Q: An isoleucine on a helix, next to a proline, marks this site on phosphoserine phosphatase from Candidatus Thioglobus sp. The binder is a nanobody, and both chains are numbered sequentially.

Target: MRQKIEPILLEKAQKVVDLHKSQGDTLLVITATNSFITWPIVRRYGIENLIATEPEVKDGRFTGKVSGIPCYKHGKIDNLMPWLKEKQETLTDSTFYSDSNNDLPLLRLVNRPVAVNADPILTEVARQNGWEVLNWMS

Starting nanobody: EVQLVESGGGQVETGGSLRLSCQASGSTSGIDNMAWFRQRPGKEREFVATIDVGTGTPTYGSSVKGRFTISRDNAKSTVYLQMNSLKPEDTAVYYCYADRGKRYSWGQGTQVTVSS

In silico complex, binder last:
């Protein structure tokens, strides 16, 4: 099971994280944001796994480019699949929380897609497909 | 910062076709997705079609799948909606939509009227 947790809504997001932890679920944040910015936030939720976009480093300096496949749109799937294999996990019984229609490729692959604080496209695609729609901003 | 202007609306008979256009202007670099929504009389705004700007991959609402085609001319920052086999139920104001990250913009809308 994988999810993207928005850091600005700590109380409701934390309750969801705690529920999945109590159920023994594997928790992962997968994000287009680089790991240097993202790790402090992810750790505050008590999540131990992160897949992020990694900056390229050459001769001890950032080049301004990305190392490997950016963790964005379909690139989230491309980064996720090797991680699942390494952890001996699958998308069976997986849950994915997302706020963006950019995540539709991964949302269509997971067992339980959940739209949270979603943009207008994701909101309507979720409604049409019977996916859960949540609002954590209230 | 992104302005969207729709055109191509009008009246057409059942079974007919129309092609809508939406021109994006302003800060158009970095647009992630462009889409069409519609609002039928007395109904909430509903999703019609979206296109991933980077890949060109379309997604369609169930009521229009097989009849409508969304496409994009990247060089002109323009998205199109080809509407075939139109039905009276397709009568609506059609709105263009574009997003970039968590920011999104709506056009002013163009009226499509399908007569019996």
């Amino acid at each position: 099971m994988r999810q993207k947790i928005e850091p600005i809504l700590l109380e409701k997001a934390q309750k969801v994280v705690d529920l999945h932890k109590s159920q023994g679920d594997t928790l992962l944040v997968i994000t287009a944001t680089n790991s240097f910015i993202t790790w402090p936030i992810v750790r505050r939720y008590g999540i131990e796994n992160l897949i992020a976009t990694e900056p390229e480093v050459k001769d001890g300096r950032f080049t301004g480019k990305v190392s490997g496949i950016p963790c964005y749109k379909h690139g989230k799937i491309d980064n996720l699949m090797p991680w699942l294999k390494e952890k001996q996990e699958t998308l069976t019984d997986s849950t994915f929380y997302s706020d963006s229609n950019n995540d539709l490729p991964l949302l269509r692959l997971v067992n339980r897609p959940v739209a949270v604080n979603a943009d207008p496209i994701l909101t309507e695609v979720a409604r049409q497909n019977g996916w859960e729609v949540l609002n954590w901003m209230s | 910062e992104v302005q969207l202007v729709e055109s191509g609306g009008g009246q057409v008979e059942t079974g007919g076709s129309l092609r809508l256009s939406c021109q994006a202007s302003g800060s158009t670099s970095g647009i992630d997705n462009m889409a069409w929504f519609r609002q039928r009389p007395g109904k909430e705004r509903e999703f019609v079609a979206t296109i991933d700007v980077g890949t060109g991959t379309p997604t369609y609402g169930s009521s229009v799948k097989g009849r409508f085609t969304i496409s994009r001319d990247n060089a002109k920052s323009t998205v199109y909606l080809q509407m075939n086999s139109l039905k009276p139920e397709d009568t609506a104001v059609y709105y263009c939509y574009a997003d970039r990250g968590k920011r999104y913009s709506w056009g002013q809308g163009t009226q499509v009227t399908v007569s019996s």

How do they meet?

A: The structures and binding effects described here are computed, not measured. The target's P120 and I121 sit against the binder's F37, Y97 and their neighbors. Nearby, the binder's CDR loops meet polar target loops carrying Y72, K73, D99, N101 and N102.

Q: What do T55D and T59Y in CDR2 do, together with K102R in CDR3?

A: They are predicted to boost binding, and this variant becomes the working design. The binder's T59 only grazed the target's R108, whereas Y59 lies against R108 and V125 and hydrogen-bonds to N129. R102 keeps the lysine's salt bridge to the target's D99 and adds hydrogen bonds to the backbone of that residue and N117. Position 55 makes no lasting contact either way, while the binder's framework residues F37 and F47 gain contacts along the I121 helix. The longer reach of tyrosine and arginine may help, but the credit cannot be divided.

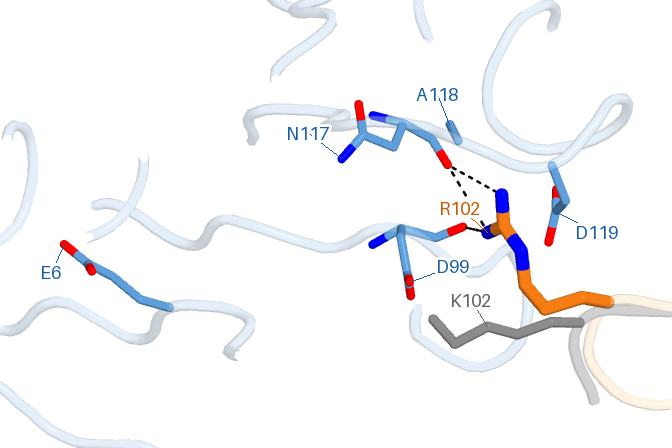
K102R near the target's D99, N117 and D119, with the old side chain gray, the new one orange and target residues blue. In every panel, a dashed line is a polar contact in that particular model; only those that persist from model to model count as bonds in the text.

Q: How about N33I in CDR1 with T50S in CDR2?

A: The pair is expected to hurt badly, and no reliable pose emerges. Isoleucine cannot supply the side-chain hydrogen bonds that the binder's N33 offers the target's N101 and N102. Serine lacks a methyl group that T50 could rest against the target's I121. Either loss might matter.

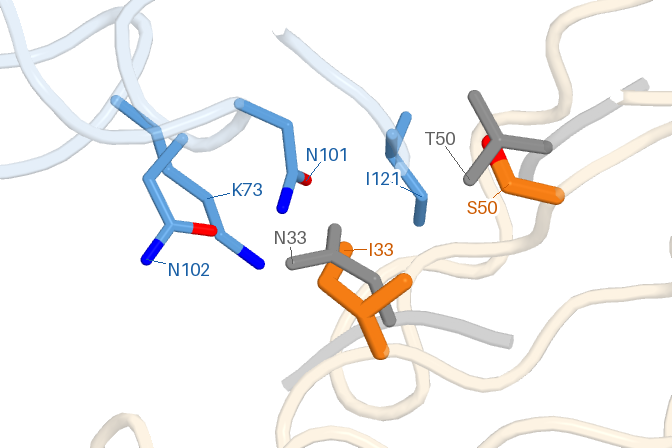
N33I and T50S with the target's K73, N101, N102 and I121.

Q: And N33D with Y59T?

A: This variant is predicted to bind far worse, with its placement uncertain. Aspartate keeps asparagine's shape but swaps a hydrogen-bond donor for a negative charge, which may suit the target's asparagines poorly. Threonine also gives up the ring that reached the target's R108 and V125.

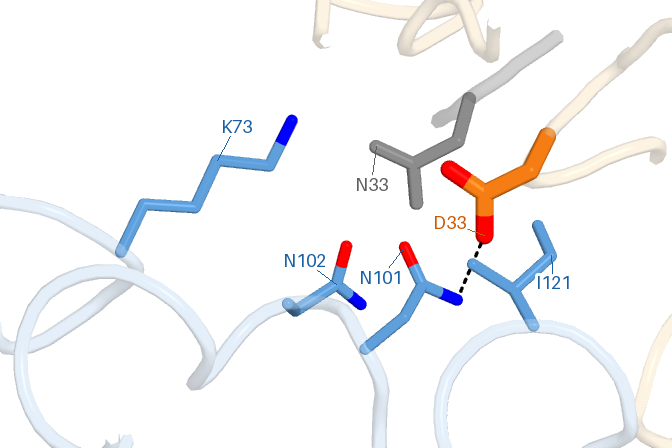
N33D with the target's K73, N101, N102 and I121.

Q: What follows from D32P, T50P and Y97W?

A: A much weaker binder is expected, and the complex cannot be modelled with confidence. The binder's D32 hydrogen-bonded to the target's Y72 and, through its backbone, to K73. Proline has no polar side chain and could distort the backbone at either position, while tryptophan in CDR3 may crowd the target's P120 and I121.

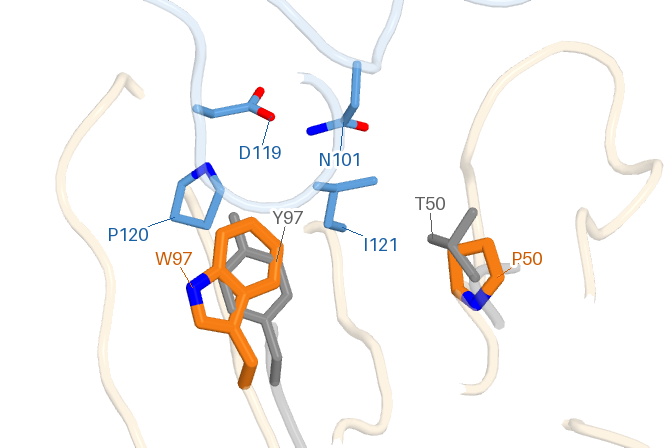
Y97W and T50P with the target's N101, D119, P120 and I121.

Q: What about D32E alone?

A: It is expected to help, and it enters the working design. E32 keeps the hydrogen bonds to the target's Y72 and K73, now also rests against Y72, and hydrogen-bonds to N102. The extra methylene probably lets the same charged group reach farther across these loops.

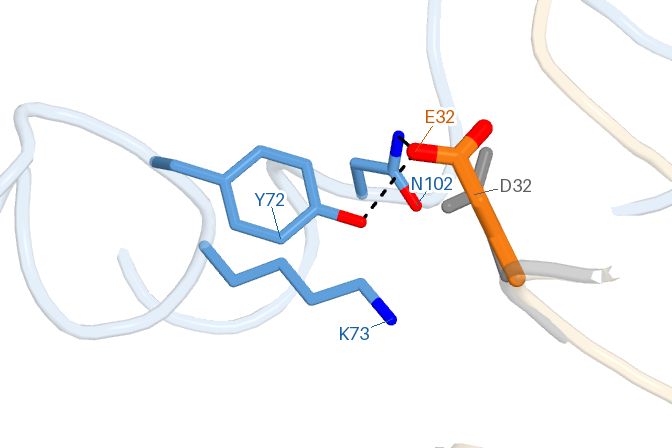
D32E with the target's Y72, K73 and N102.

Q: Does T57S in CDR2 make a difference?

A: Binding is predicted to stay about the same, so T57 remains. Neither side chain holds a contact with the target, which fits the lack of effect.

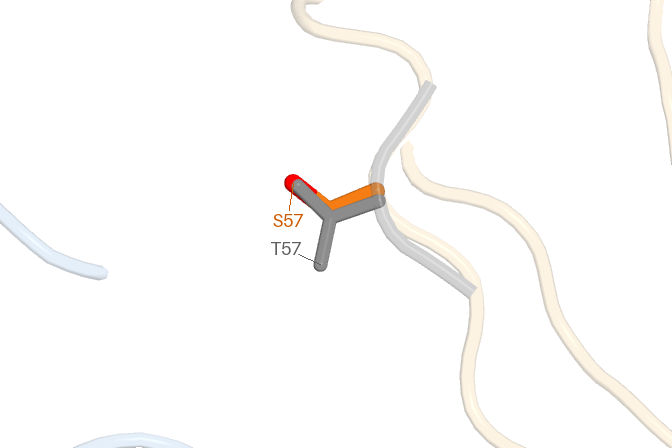
T57S, with no target residue close enough to be drawn.

Q: How do D52S, D99S and Y104F fare?

A: Together they are predicted to diminish binding sharply, leaving no dependable pose. The serines remove the carboxylates behind the binder's D52 salt bridge to the target's K73 and its D99 hydrogen bond to N101. Phenylalanine retains the ring that lay on the target's D119 and P120, so the lost acids are plausible, though unproven, causes.

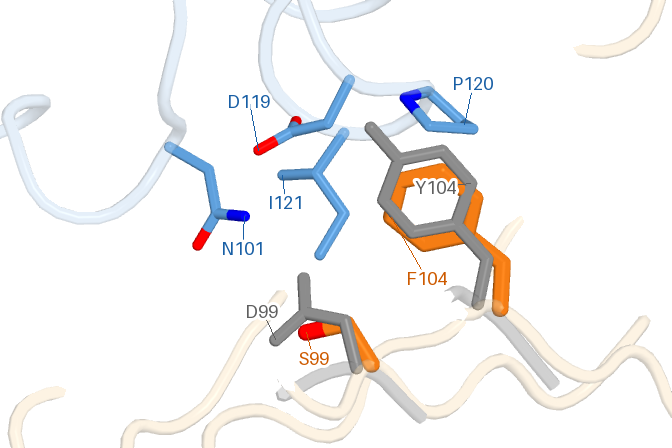
Y104F and D99S with the target's N101, D119, P120 and I121.

Q: And Y59G, D99S and Y104I?

A: These are expected to hurt greatly, and the binding arrangement is unresolved. Glycine strips away the side chain that met the target's R108, V125 and N129. Serine may fall short of the target's N101, and isoleucine replaces a flat ring beside P120 with a branched shape.

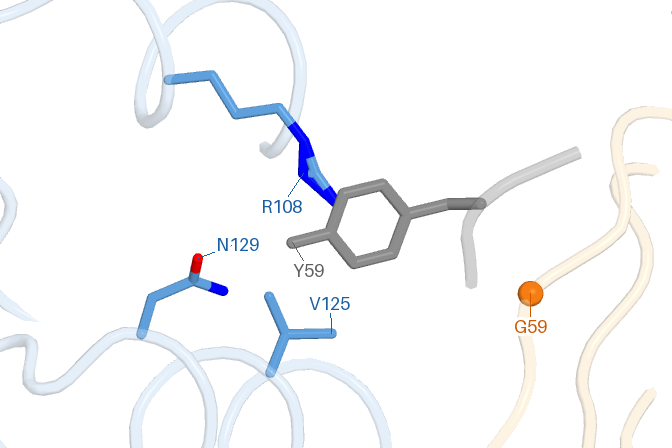
Y59G with the target's R108, V125 and N129.

Q: What happens with the binder's D99N by itself?

A: It is predicted to bind worse. The binder's D99 sits close to the target's D119, so removing its negative charge might seem attractive. Yet N99 loses the hydrogen bond to the target's N101 and only brushes it. That bond apparently outweighs any repulsion.

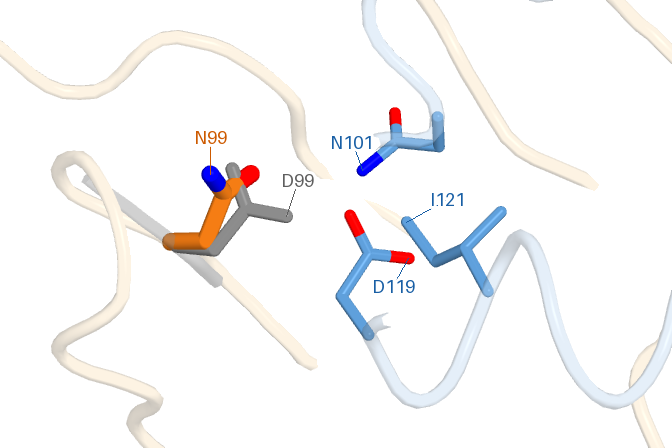
The binder's D99N with the target's N101, D119 and I121.

Q: What does N33H do?

A: It is expected to make a far weaker binder. In the working design, N33 hydrogen-bonds to the target's K73, N101 and N102. Histidine keeps the bonds to the asparagines and presses against them, but loses K73, and the binder's neighboring E32 loses its bonds to K73 and N102. The ring seems to upset a network that the compact amide fits.

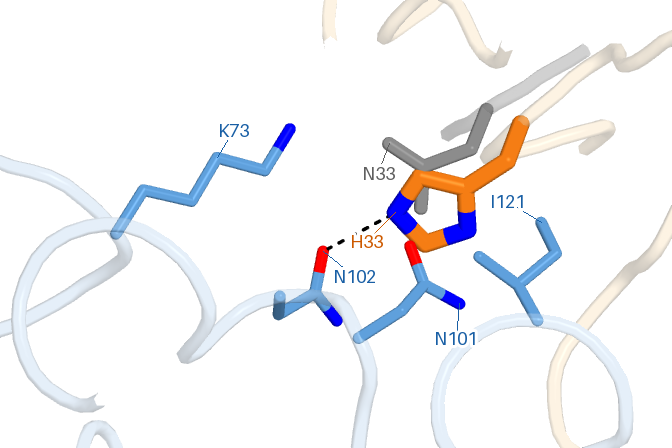
N33H with the target's K73, N101, N102 and I121.

Q: How about Y59F, Y97H and D99Y?

A: The combination is predicted to diminish binding. F59 adds contact with the target's L104 but has no hydroxyl for N129, while H97 still rests on P120 and I121. Y99 lies against the target's D119 and bonds to S100 instead of N101, and the binder's R102 loses its hydrogen bonds to the target backbone. The new packing seems not to repay the lost polar contacts.

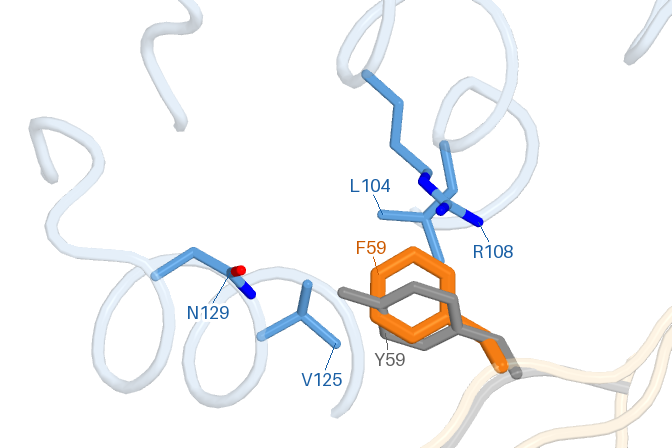
Y59F with the target's L104, R108, V125 and N129.

Q: And E32D with D99N?

A: This variant is expected to be a much weaker binder, with no trustworthy pose. It undoes the longer reach to the target's Y72 and N102 and removes the acid that bonded to N101. Each residue was less favored in a single-change comparison, so both probably contribute.

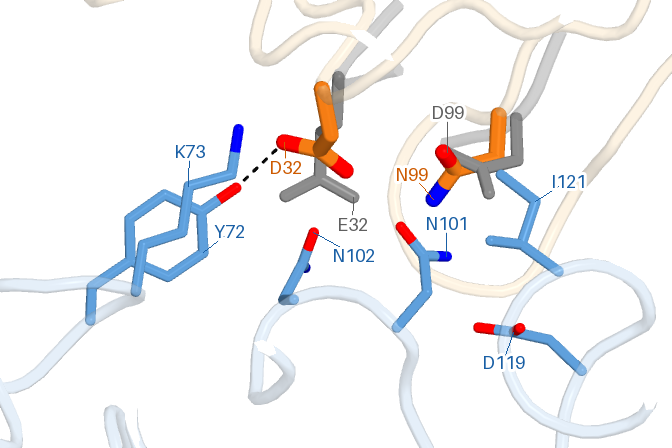
E32D and D99N with the target's Y72, K73, N101, N102, D119 and I121.

Q: What comes of T50V with R103K in CDR3?

A: They are predicted to boost binding, and both join the working design. Like threonine, V50 sits against the target's I121, but with a methyl in place of the hydroxyl, plausibly a better match for a nonpolar partner. Position 103 has no persistent target contact before or after. The contacts are essentially unchanged, so crediting valine is only an inference.

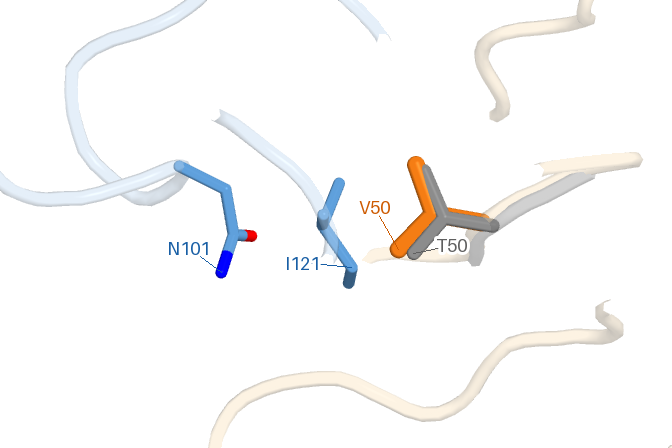
T50V with the target's N101 and I121.

Q: What about N33G and Y97S?

A: Shrinking both is expected to hurt severely, and no convincing complex results. Glycine removes the amide among the target's K73, N101 and N102, while serine probably leaves P120 and I121 less well covered.

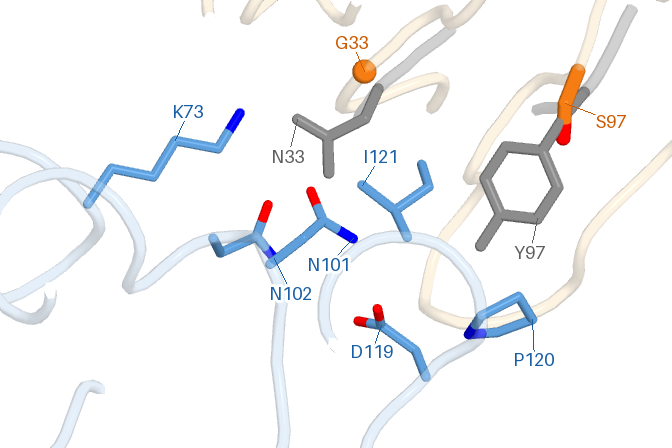
N33G and Y97S with the target's K73, N101, N102, P120 and I121.

Q: How do N33R, Y97K and R102Q compare?

A: That variant is predicted to bind much worse, and its pose is in doubt. Arginine would put bulk and positive charge near the target's K73, and lysine a charge beside nonpolar P120 and I121. Glutamine cannot form the salt bridge to the target's D99.

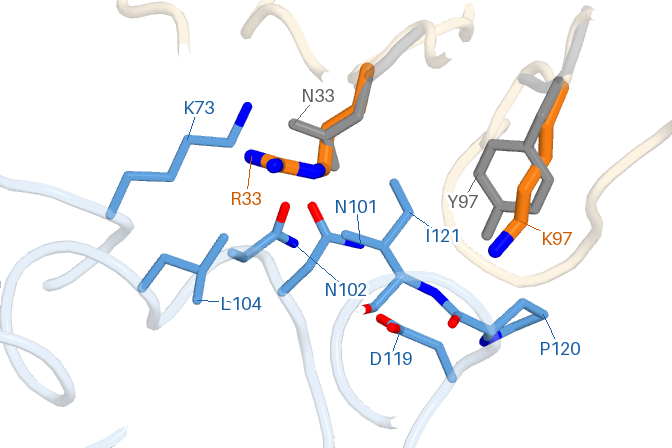
N33R and Y97K, laid onto the earlier design's pose, with the target's K73, N101, N102, P120 and I121.

Q: And N33Q, D52E and Y97W?

A: They are predicted to diminish binding greatly, without a settled pose. Each keeps its chemical character but grows. Glutamine and glutamate may overshoot the contacts around the target's K73, and tryptophan may fit poorly over P120 and I121, though their separate effects are unknown.

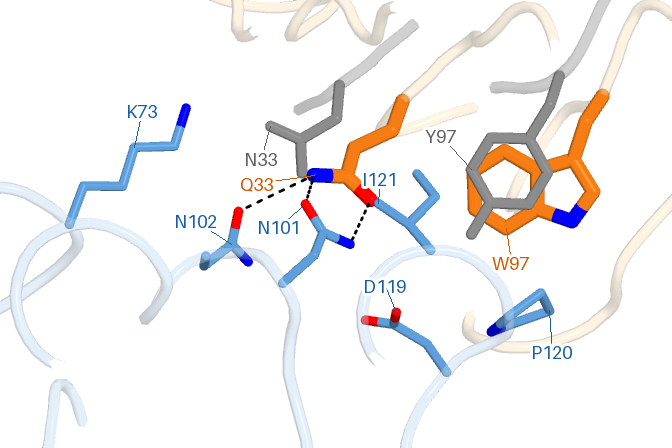
N33Q and Y97W with the target's K73, N101, N102, P120 and I121.

Q: What about E32D, V50T and D99N?

A: A far weaker binder is expected, again with no credible placement. This repeats the earlier pairing that likely weakened the hold on the target's Y72, N101 and N102, and it returns a hydroxyl beside I121.

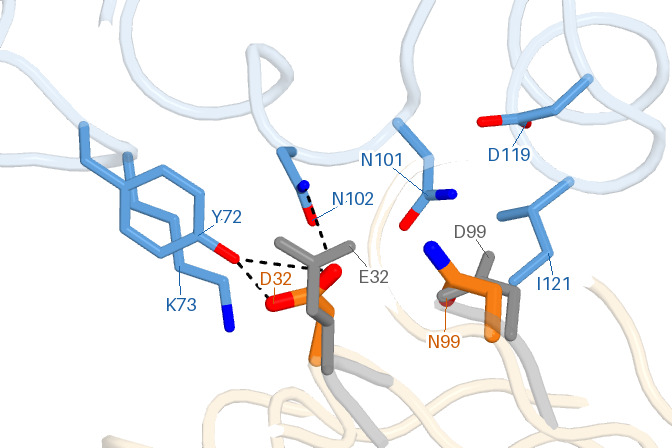
E32D and D99N with the target's Y72, K73, N101, N102, D119 and I121.

Q: Which design comes out best overall?

A: The one carrying D32E, T50V, T55D, T59Y, K102R and R103K. It is predicted to bind far better than the start, with moderate confidence in the modelled interface.

Final nanobody: EVQLVESGGGQVETGGSLRLSCQASGSTSGIENMAWFRQRPGKEREFVAVIDVGDGTPYYGSSVKGRFTISRDNAKSTVYLQMNSLKPEDTAVYYCYADRGRKYSWGQGTQVTVSS

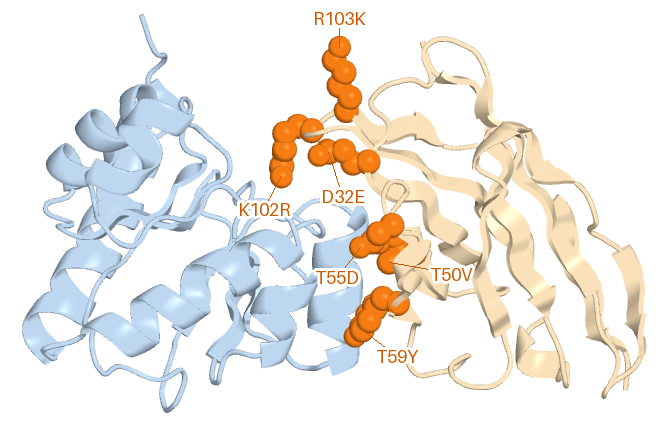
The final complex, with the target pale blue, the binder pale orange and side chains that differ from the start as orange spheres.

Q: What does this target want from a binder?

A: The predictions favor nonpolar and aromatic cover for the target's P120 and I121, supplied by the binder's A35, F37, F47, V50, Y97, Y104 and W106. Farther along that helix, they favor a tyrosine at binder position 59, whose ring meets the target's V125 and nearby R108 while its hydroxyl reaches N129.

At the polar loops, the favored binder residues are E32 for the target's Y72 and N102, N33 for K73, N101 and N102, D52 for K73, D99 for N101, and R102 for the target's D99 and nearby backbone. Single changes support the choices at 32, 33 and 99, while the rest rely on grouped changes or modelled contacts.

The predictions argue against neutralizing the binder's D99 merely because another acid is close, and against replacing N33 or Y97. Every variant that altered either was predicted to bind worse, although Y97 was never changed alone.